The target is an RNA-binding S4 domain-containing protein from Bacteroidota: MDKLRVDKWLWSVRIFKTRTLATNNCKKGNIKINGEKAKASANISVGDEIGVHKNGFNLVFKVQKLIAKRVGAPLAVECYEDHTSEEELNKFNDWFIGKARPEIREKGAGRPTKKERRTLEDFKDGFID

The starting antibody Fv, numbered sequentially along each chain, is: VH: EVQLVQSGAEVKKPGSSVKVSCKASGGTLSLYEVSWVRQAPGQGLEWMGVILASAGLKNYAQKFQGRVTITADESTSTAYMELSSLRSEDTAVYYCARESEEDEDYFFEYWGQGTLVTVSS VL: NFMLTQPHSVSESPGKTVTISCTRSSGNIGNFFVQWYQQRPGSAPTTVIYEDSKRLSGVPDRFSGSIDSSSNSASLTISGLKTEDEADYYCQSDQIKDEDLVFGGGTKLTVL

In silico complex, binder last:
Amino acid sequence: MDKLRVDKWLWSVRIFKTRTLATNNCKKGNIKINGEKAKASANISVGDEIGVHKNGFNLVFKVQKLIAKRVGAPLAVECYEDHTSEEELNKFNDWFIGKARPEIREKGAGRPTKKERRTLEDFKDGFID
Amino acid sequence: EVQLVQSGAEVKKPGSSVKVSCKASGGTLSLYEVSWVRQAPGQGLEWMGVILASAGLKNYAQKFQGRVTITADESTSTAYMELSSLRSEDTAVYYCARESEEDEDYFFEYWGQGTLVTVSS
Amino acid sequence: NFMLTQPHSVSESPGKTVTISCTRSSGNIGNFFVQWYQQRPGSAPTTVIYEDSKRLSGVPDRFSGSIDSSSNSASLTISGLKTEDEADYYCQSDQIKDEDLVFGGGTKLTVL
Repeated sequence: MDKLRVDKWLWSVRIFKTRTLATNNCKKGNIKINGEKAKASANISVGDEIGVHKNGFNLVFKVQKLIAKRVGAPLAVECYEDHTSEEELNKFNDWFIGKARPEIREKGAGRPTKKERRTLEDFKDGFID
Repeated sequence: EVQLVQSGAEVKKPGSSVKVSCKASGGTLSLYEVSWVRQAPGQGLEWMGVILASAGLKNYAQKFQGRVTITADESTSTAYMELSSLRSEDTAVYYCARESEEDEDYFFEYWGQGTLVTVSS
Repeated sequence: NFMLTQPHSVSESPGKTVTISCTRSSGNIGNFFVQWYQQRPGSAPTTVIYEDSKRLSGVPDRFSGSIDSSSNSASLTISGLKTEDEADYYCQSDQIKDEDLVFGGGTKLTVL
């Protein structure tokens, strides 16, 4: 397999919970292929960078494997590399801490904890909407 | 229709390895995820790892990294789980489970009958 | 990793309704599908509920699954209890990288 629709791939690797969510996010202009907005039917290849805009965060995934069926989470993570900038990850962390507690942590005090990264990964699956 | 038949019970000594087989009848294993799940006596279910042979993908639970190897033989529709450096805590029933055939669904639809592995000196 | 916490045991009389809870320790449970498996003594598990609330073919409609975001939990509800429902029940969910597939600790259902 040397090409695949971006909406099907996004669903297959669990970035979106349902095929319809993946398609609709493409239609809303929330998906980019190599920096350019993409139709749901646009094809991707290994090595492409997929931008996903969701709830104010800009996530970036480099395609490692094309797969046309939905896989479980342990295999989905083998199909891409997370290239989301550290700035975006820290922005999510600041948002998460502010929502969860009135006392404010210092912004950018360190790398996200393992728990905070798991919460961001859950968000990327599209289940936080 | 699809049935998963596992190899028979085994008794092993600490420090040895065990290789459990899981053969599908009525279907192709390589196109579907096959997971291995174990259950120690009186305990709950514990996921060990997964293979999708047609895509060349596999992953192991962090607890078993370095001790477990999951493979498949497409010509015989058989998956294998090998666990090395066995300890008494590895005494358990080992199950294979195959995912659903439905594109939109993900769950363990078919389960093997289980293979008891007893690790004792 | 996150944990799924189930009550160790529940019991109820035939014809009544029981609910088995499954509480997720971290991450929003609604972001991931929850499965429910039934295991009768001496047998392999079988699937009863997948994708939160869908019944596997052949599972009676008295089995239902639901999600409660406020308590971060899933529930398996069995109405019109029958003695054949006596079994262990496991919830299962997943998470992405650095999280394995996770089973709940299991709940022993006794039908008195």

All structures and binding effects described here are computed, not measured.

If the binder undergoes L to K at heavy-chain position 57, its complex with the target is predicted to form far less readily. In the starting design, this CDR-H2 leucine rests against target L75, whereas the candidate cannot be placed reliably. A charged side chain probably suits this nonpolar contact poorly.

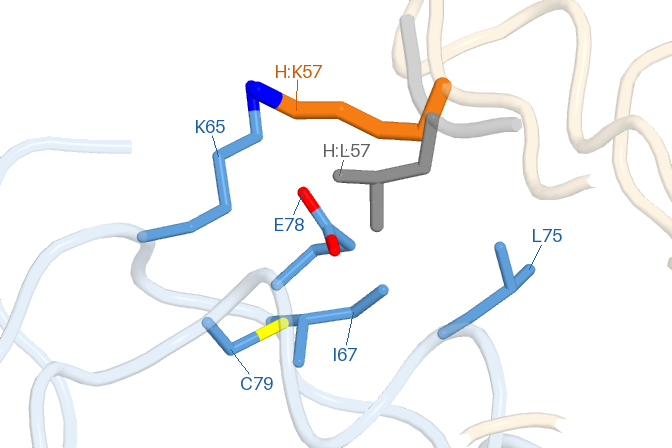
L to K at heavy-chain position 57, overlaid on the earlier pose near target K65 and L75, with the old side chain gray, the new one orange and target residues blue. Here and below, any dashes link polar atoms that lie close in one sampled model; only those that persist from model to model count as bonds in the text.

With N to M at light-chain position 31 in place, predicted binding is weaker than for the running best, still the starting design. The CDR-L1 asparagine hydrogen-bonds to the backbone of target I128. The new pose is uncertain, but methionine lacks the amide for that bond.

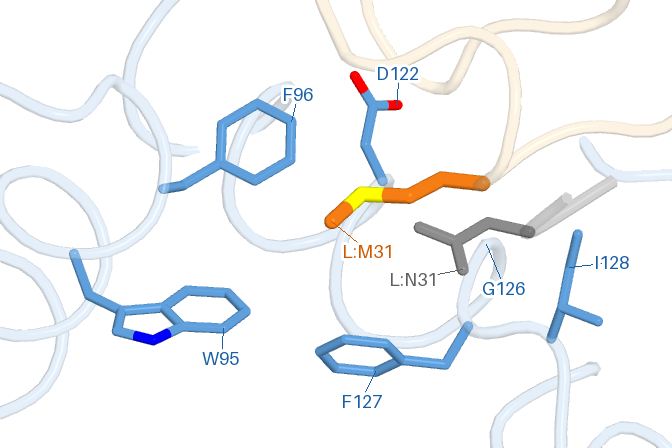
N to M at light-chain position 31, near target F127 and I128.

Pairing D to Y at heavy-chain position 103 with N to F at light-chain position 28 leaves predicted binding about as it is. The aspartate grazes target W11 and R70, while the tyrosine finds no steady partner. The phenylalanine, unlike the asparagine, reaches target G126, and heavy-chain D105 gains a salt bridge to target R14. These contacts bring no evident net benefit, and neither replacement is kept.

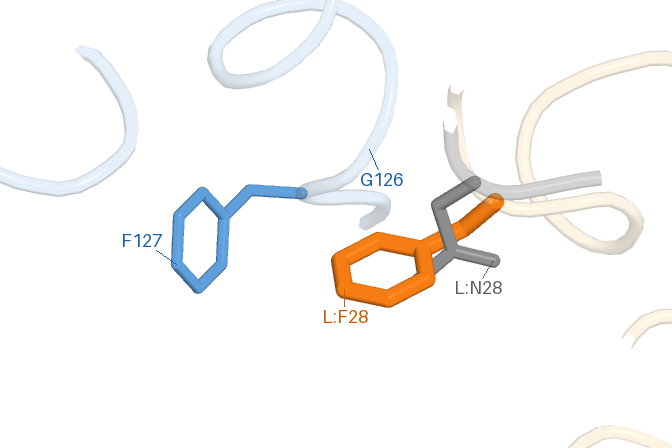
N to F at light-chain position 28, near target G126 and F127.

For Y to D at heavy-chain position 106, the model reports impaired binding. The CDR-H3 tyrosine lies against target G72, where the absence of a side chain exposes the backbone. No dependable pose emerges, but a small, charged aspartate presumably cannot cover that surface as a ring does.

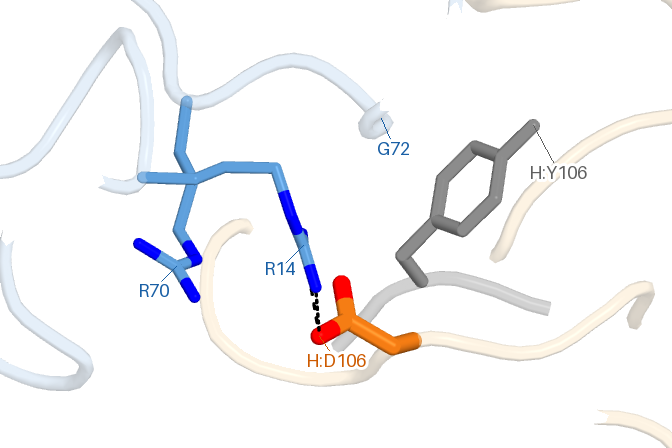
Y to D at heavy-chain position 106, near target R14, R70 and G72.

If the light chain takes D to S at position 94 and Q to L at position 95, the complex is expected to form less readily. In CDR-L3, D94 forms a salt bridge with target R14 and touches target A73, while Q95 only brushes the target. Losing the charge pair is a plausible cause, although the new pose is unresolved and the two effects cannot be separated.

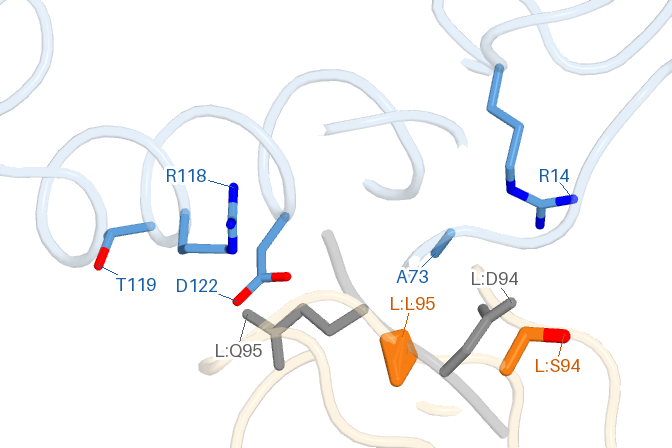
D to S at light-chain position 94 and Q to L at 95, near target R14, A73 and D122.

With S replacing L at heavy-chain position 57, modelled binding is much weaker than for the running best. The pose is uncertain, but serine is short and polar, suggesting that target L75 needs nonpolar bulk and not merely an uncharged neighbor.

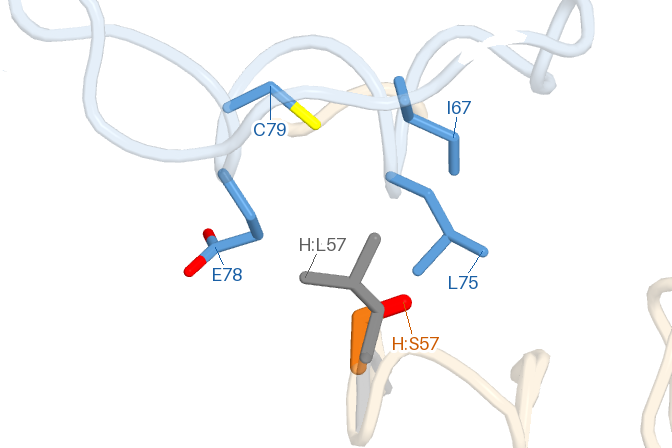
L to S at heavy-chain position 57, overlaid on the earlier pose near target I67 and L75.

What L to P at heavy-chain position 57 does to predicted binding is weaken it sharply. Again the binder has no reliable placement. Proline is nonpolar, but it lacks leucine's reach toward target L75 and may also distort the loop.

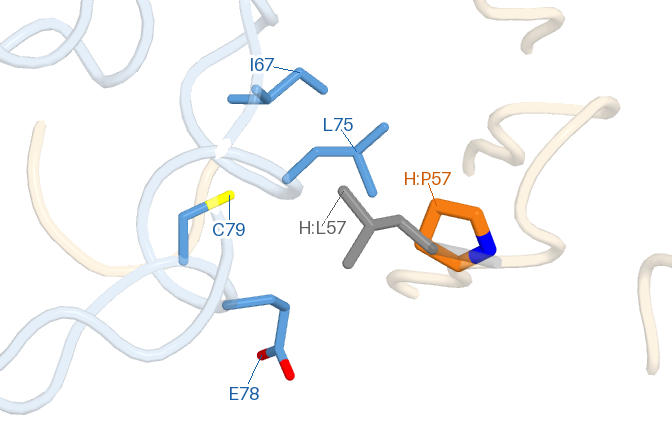
L to P at heavy-chain position 57, overlaid on the earlier pose near target I67 and L75.

The model gives greatly impaired binding for V to L at heavy-chain position 50 with E to I at light-chain position 99. The valine contacts target L75, whereas the glutamate has no consistent partner. A larger leucine may crowd the site, but without a trustworthy pose or separate candidates, the cause remains open.

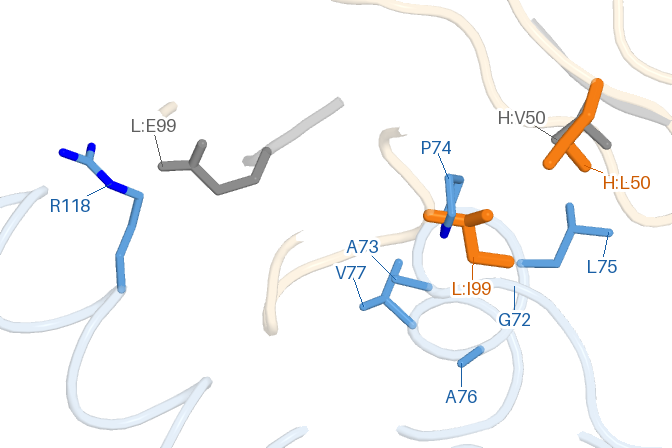
V to L at heavy-chain position 50 and E to I at light-chain position 99, overlaid on the earlier pose near target L75, V77 and R118.

If N changes to R at heavy-chain position 59, the complex is predicted to form less readily. The CDR-H2 asparagine sits against target P74 and hydrogen-bonds to its backbone. Arginine may be too long for that close fit, though its placement is uncertain.

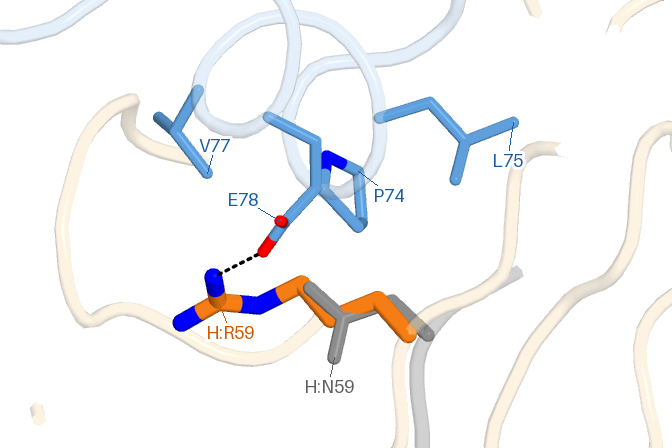
N to R at heavy-chain position 59, near target P74 and E78.

With F to D at light-chain position 32, computed binding is stronger than for the running best. The CDR-L1 phenylalanine only skims target K17, D122 and D125, whereas aspartate forms salt bridges with target R14 and R70. A carboxylate appears to suit this basic patch better than a loosely held ring. Light-chain D94 also gains a hydrogen bond to the backbone of target A73, and light-chain I96 meets target V77. This candidate becomes the running best.

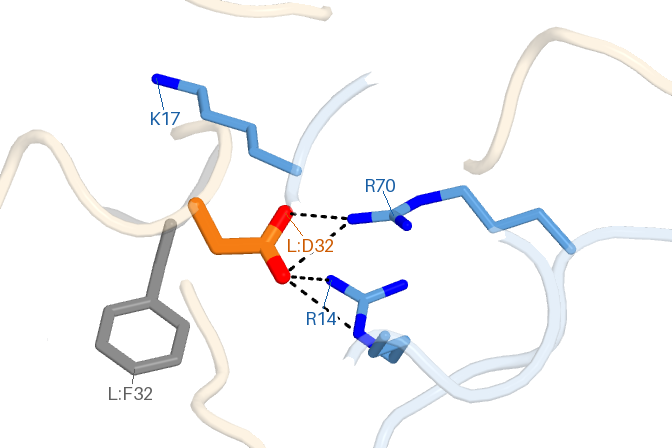
F to D at light-chain position 32, with the earlier binder overlaid on the new pose near target R14, K17 and R70.

Changing K to G at light-chain position 97 leaves predicted binding essentially as it is. In the running best, this CDR-L3 lysine pairs with target D125, touches target E121 and hydrogen-bonds through its backbone to target R118. Glycine makes only glancing contacts, so those interactions seem to contribute little overall. The lysine is retained.

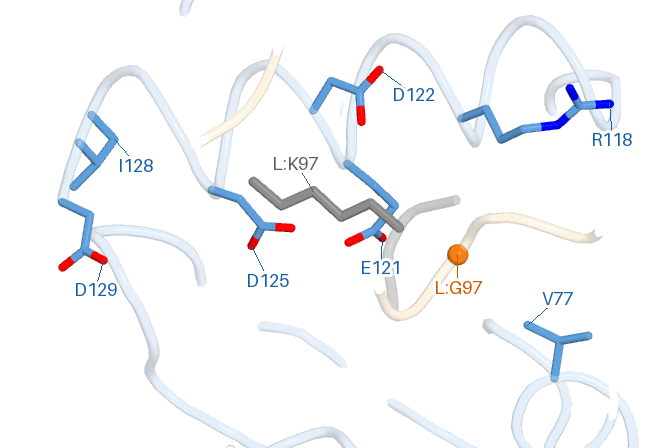
K to G at light-chain position 97, near target R118, E121 and D125.

For E to K at light-chain position 99, the model reports greatly improved binding. The glutamate, which in the running best touches target V77 and pairs with target R118, gives way to a lysine that keeps only the V77 contact. Elsewhere, light-chain R24 gains a salt bridge to target D125, and light-chain F33 and L101 settle against target T18 and P74, respectively. The local contacts do not explain the gain, which may reflect a broader shift in fit. The replacement is carried forward.

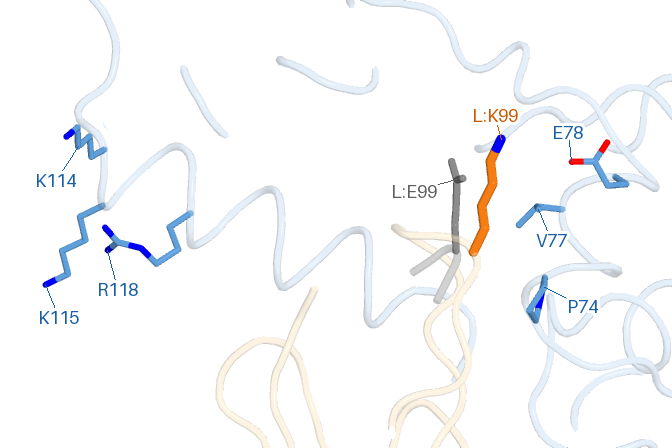
E to K at light-chain position 99, near target V77, E78 and R118.

If the light chain undergoes F to Y at position 33 and D to E at position 94, the complex is expected to form less readily. The glutamate preserves the aspartate's contacts with target R14 and A73, while the tyrosine keeps target K17 but loses T18. Heavy-chain E104 gains a salt bridge to target R19, but heavy-chain Y106 leaves target V71 and light-chain R24 leaves target D125. One or both of the slightly larger side chains may disturb the fit.

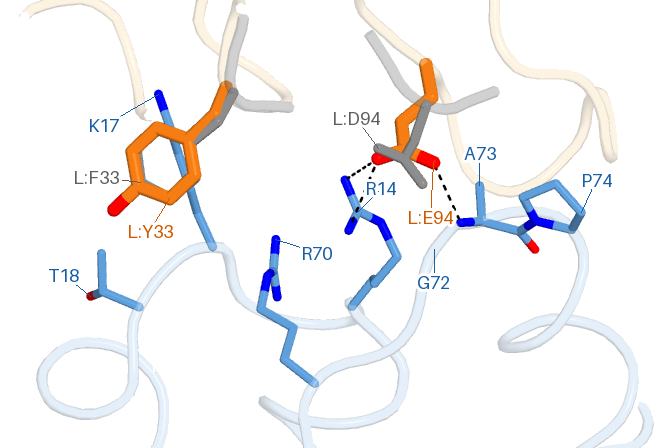
F to Y at light-chain position 33 and D to E at 94, near target R14, K17, T18 and A73.

With E to K at heavy-chain position 33, predicted binding is far weaker than for the running best. The CDR-H1 glutamate contacts target V71 and L75 and hydrogen-bonds to the backbone of target G72. Lysine retains only L75, and losses elsewhere include the bridge from light-chain D32 to target R70. The site probably favors a hydrogen-bond acceptor, which lysine's charged amine cannot be.

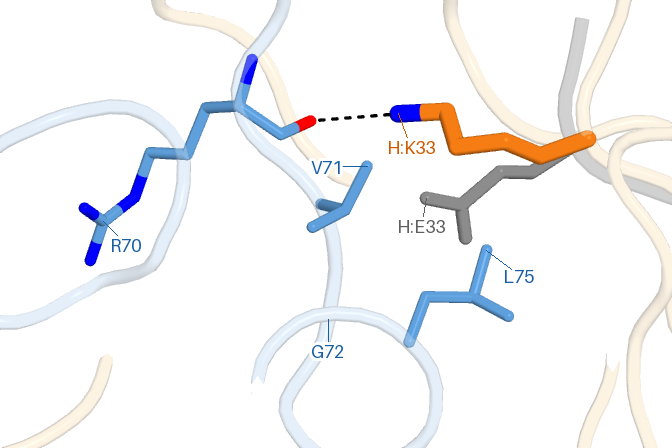
E to K at heavy-chain position 33, near target V71, G72 and L75.

What D to M at light-chain position 52 does to modelled binding is weaken it greatly. The CDR-L2 aspartate forms a salt bridge with target K17, which neutral methionine scarcely touches. Contacts also lapse elsewhere, including light-chain F33 with target T18, suggesting that the charge pair helps position the surrounding interface.

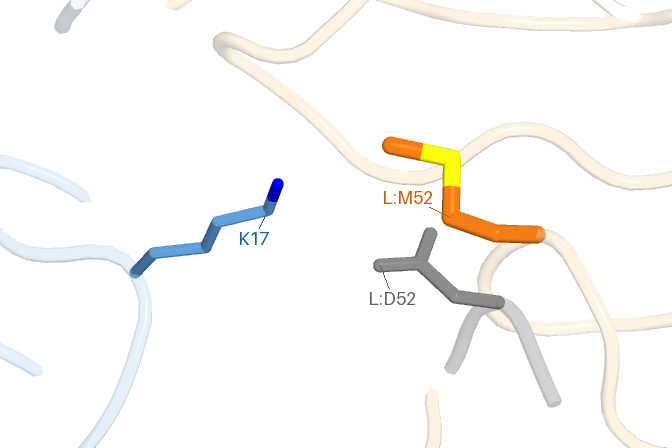
D to M at light-chain position 52, near target K17.

The model gives severely impaired binding for K to R at light-chain position 97 with K to L at light-chain position 99. Position 97 trades a faint contact with target D125 for contact with target D129, and position 99 stays against target V77. Light-chain R24 and F33 lose target D125 and T18, respectively. Both contacts arrived with light-chain K99, so its removal may matter, but the arginine cannot be excluded.

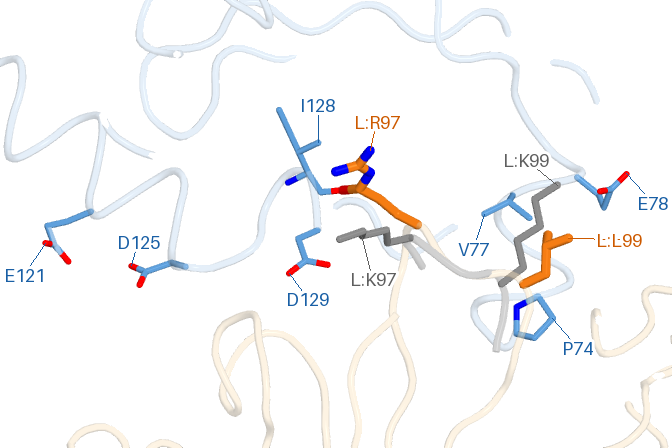
K to R at light-chain position 97 and K to L at 99, near target V77, D125 and D129.

If the heavy chain takes E to T at position 99 and D to E at position 103, the complex is predicted to form more readily. The threonine gives up a salt bridge to target K69 and has no steady partner. At position 103, marginal contacts give way to a salt bridge with target K8, plausibly through glutamate's longer reach. The backbone of heavy-chain D105 now hydrogen-bonds to target K69, and heavy-chain Y106 bonds to the backbone of target G72. CDR-H3 seems to seat better, though neither replacement can be credited alone. Both are kept.

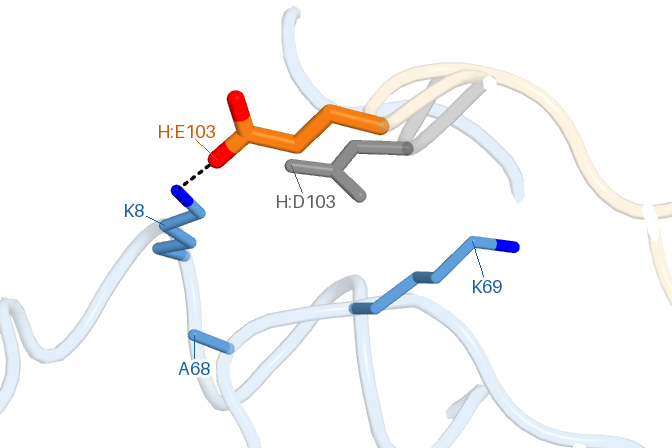
D to E at heavy-chain position 103, near target K8, A68 and K69.

The best design overall carries light-chain D32 and K99 with heavy-chain T99 and E103, and is predicted to bind far better than the start: VH: EVQLVQSGAEVKKPGSSVKVSCKASGGTLSLYEVSWVRQAPGQGLEWMGVILASAGLKNYAQKFQGRVTITADESTSTAYMELSSLRSEDTAVYYCARTSEEEEDYFFEYWGQGTLVTVSS VL: NFMLTQPHSVSESPGKTVTISCTRSSGNIGNDFVQWYQQRPGSAPTTVIYEDSKRLSGVPDRFSGSIDSSSNSASLTISGLKTEDEADYYCQSDQIKDKDLVFGGGTKLTVL

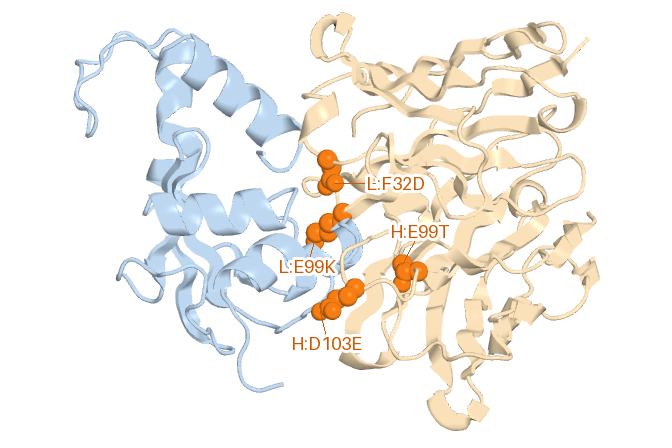
The final complex, with the target pale blue, the binder pale orange and side chains that differ from the start as orange spheres.

Against this target, the predictions favor close nonpolar packing around target P74 and L75, supplied by heavy-chain W47, V50, L52 and L57 and light-chain L101. Alongside it, they favor heavy-chain E33 and N59 for hydrogen bonds to the target backbone, and the ring of heavy-chain Y106 over target G72. Acidic side chains suit the target's basic residues: light-chain D32 faces R14 and R70, light-chain D94 faces R14, and light-chain D52 faces K17. Heavy-chain E103, facing target K8, is favored together with heavy-chain T99. Not every salt bridge is worth keeping, however, since lysine is preferred to glutamate at light-chain position 99 and light-chain position 97 tolerates glycine. The predictions argue most strongly against lysine, serine or proline at heavy-chain position 57, a charge reversal at heavy-chain position 33, and loss of the acid at light-chain position 52.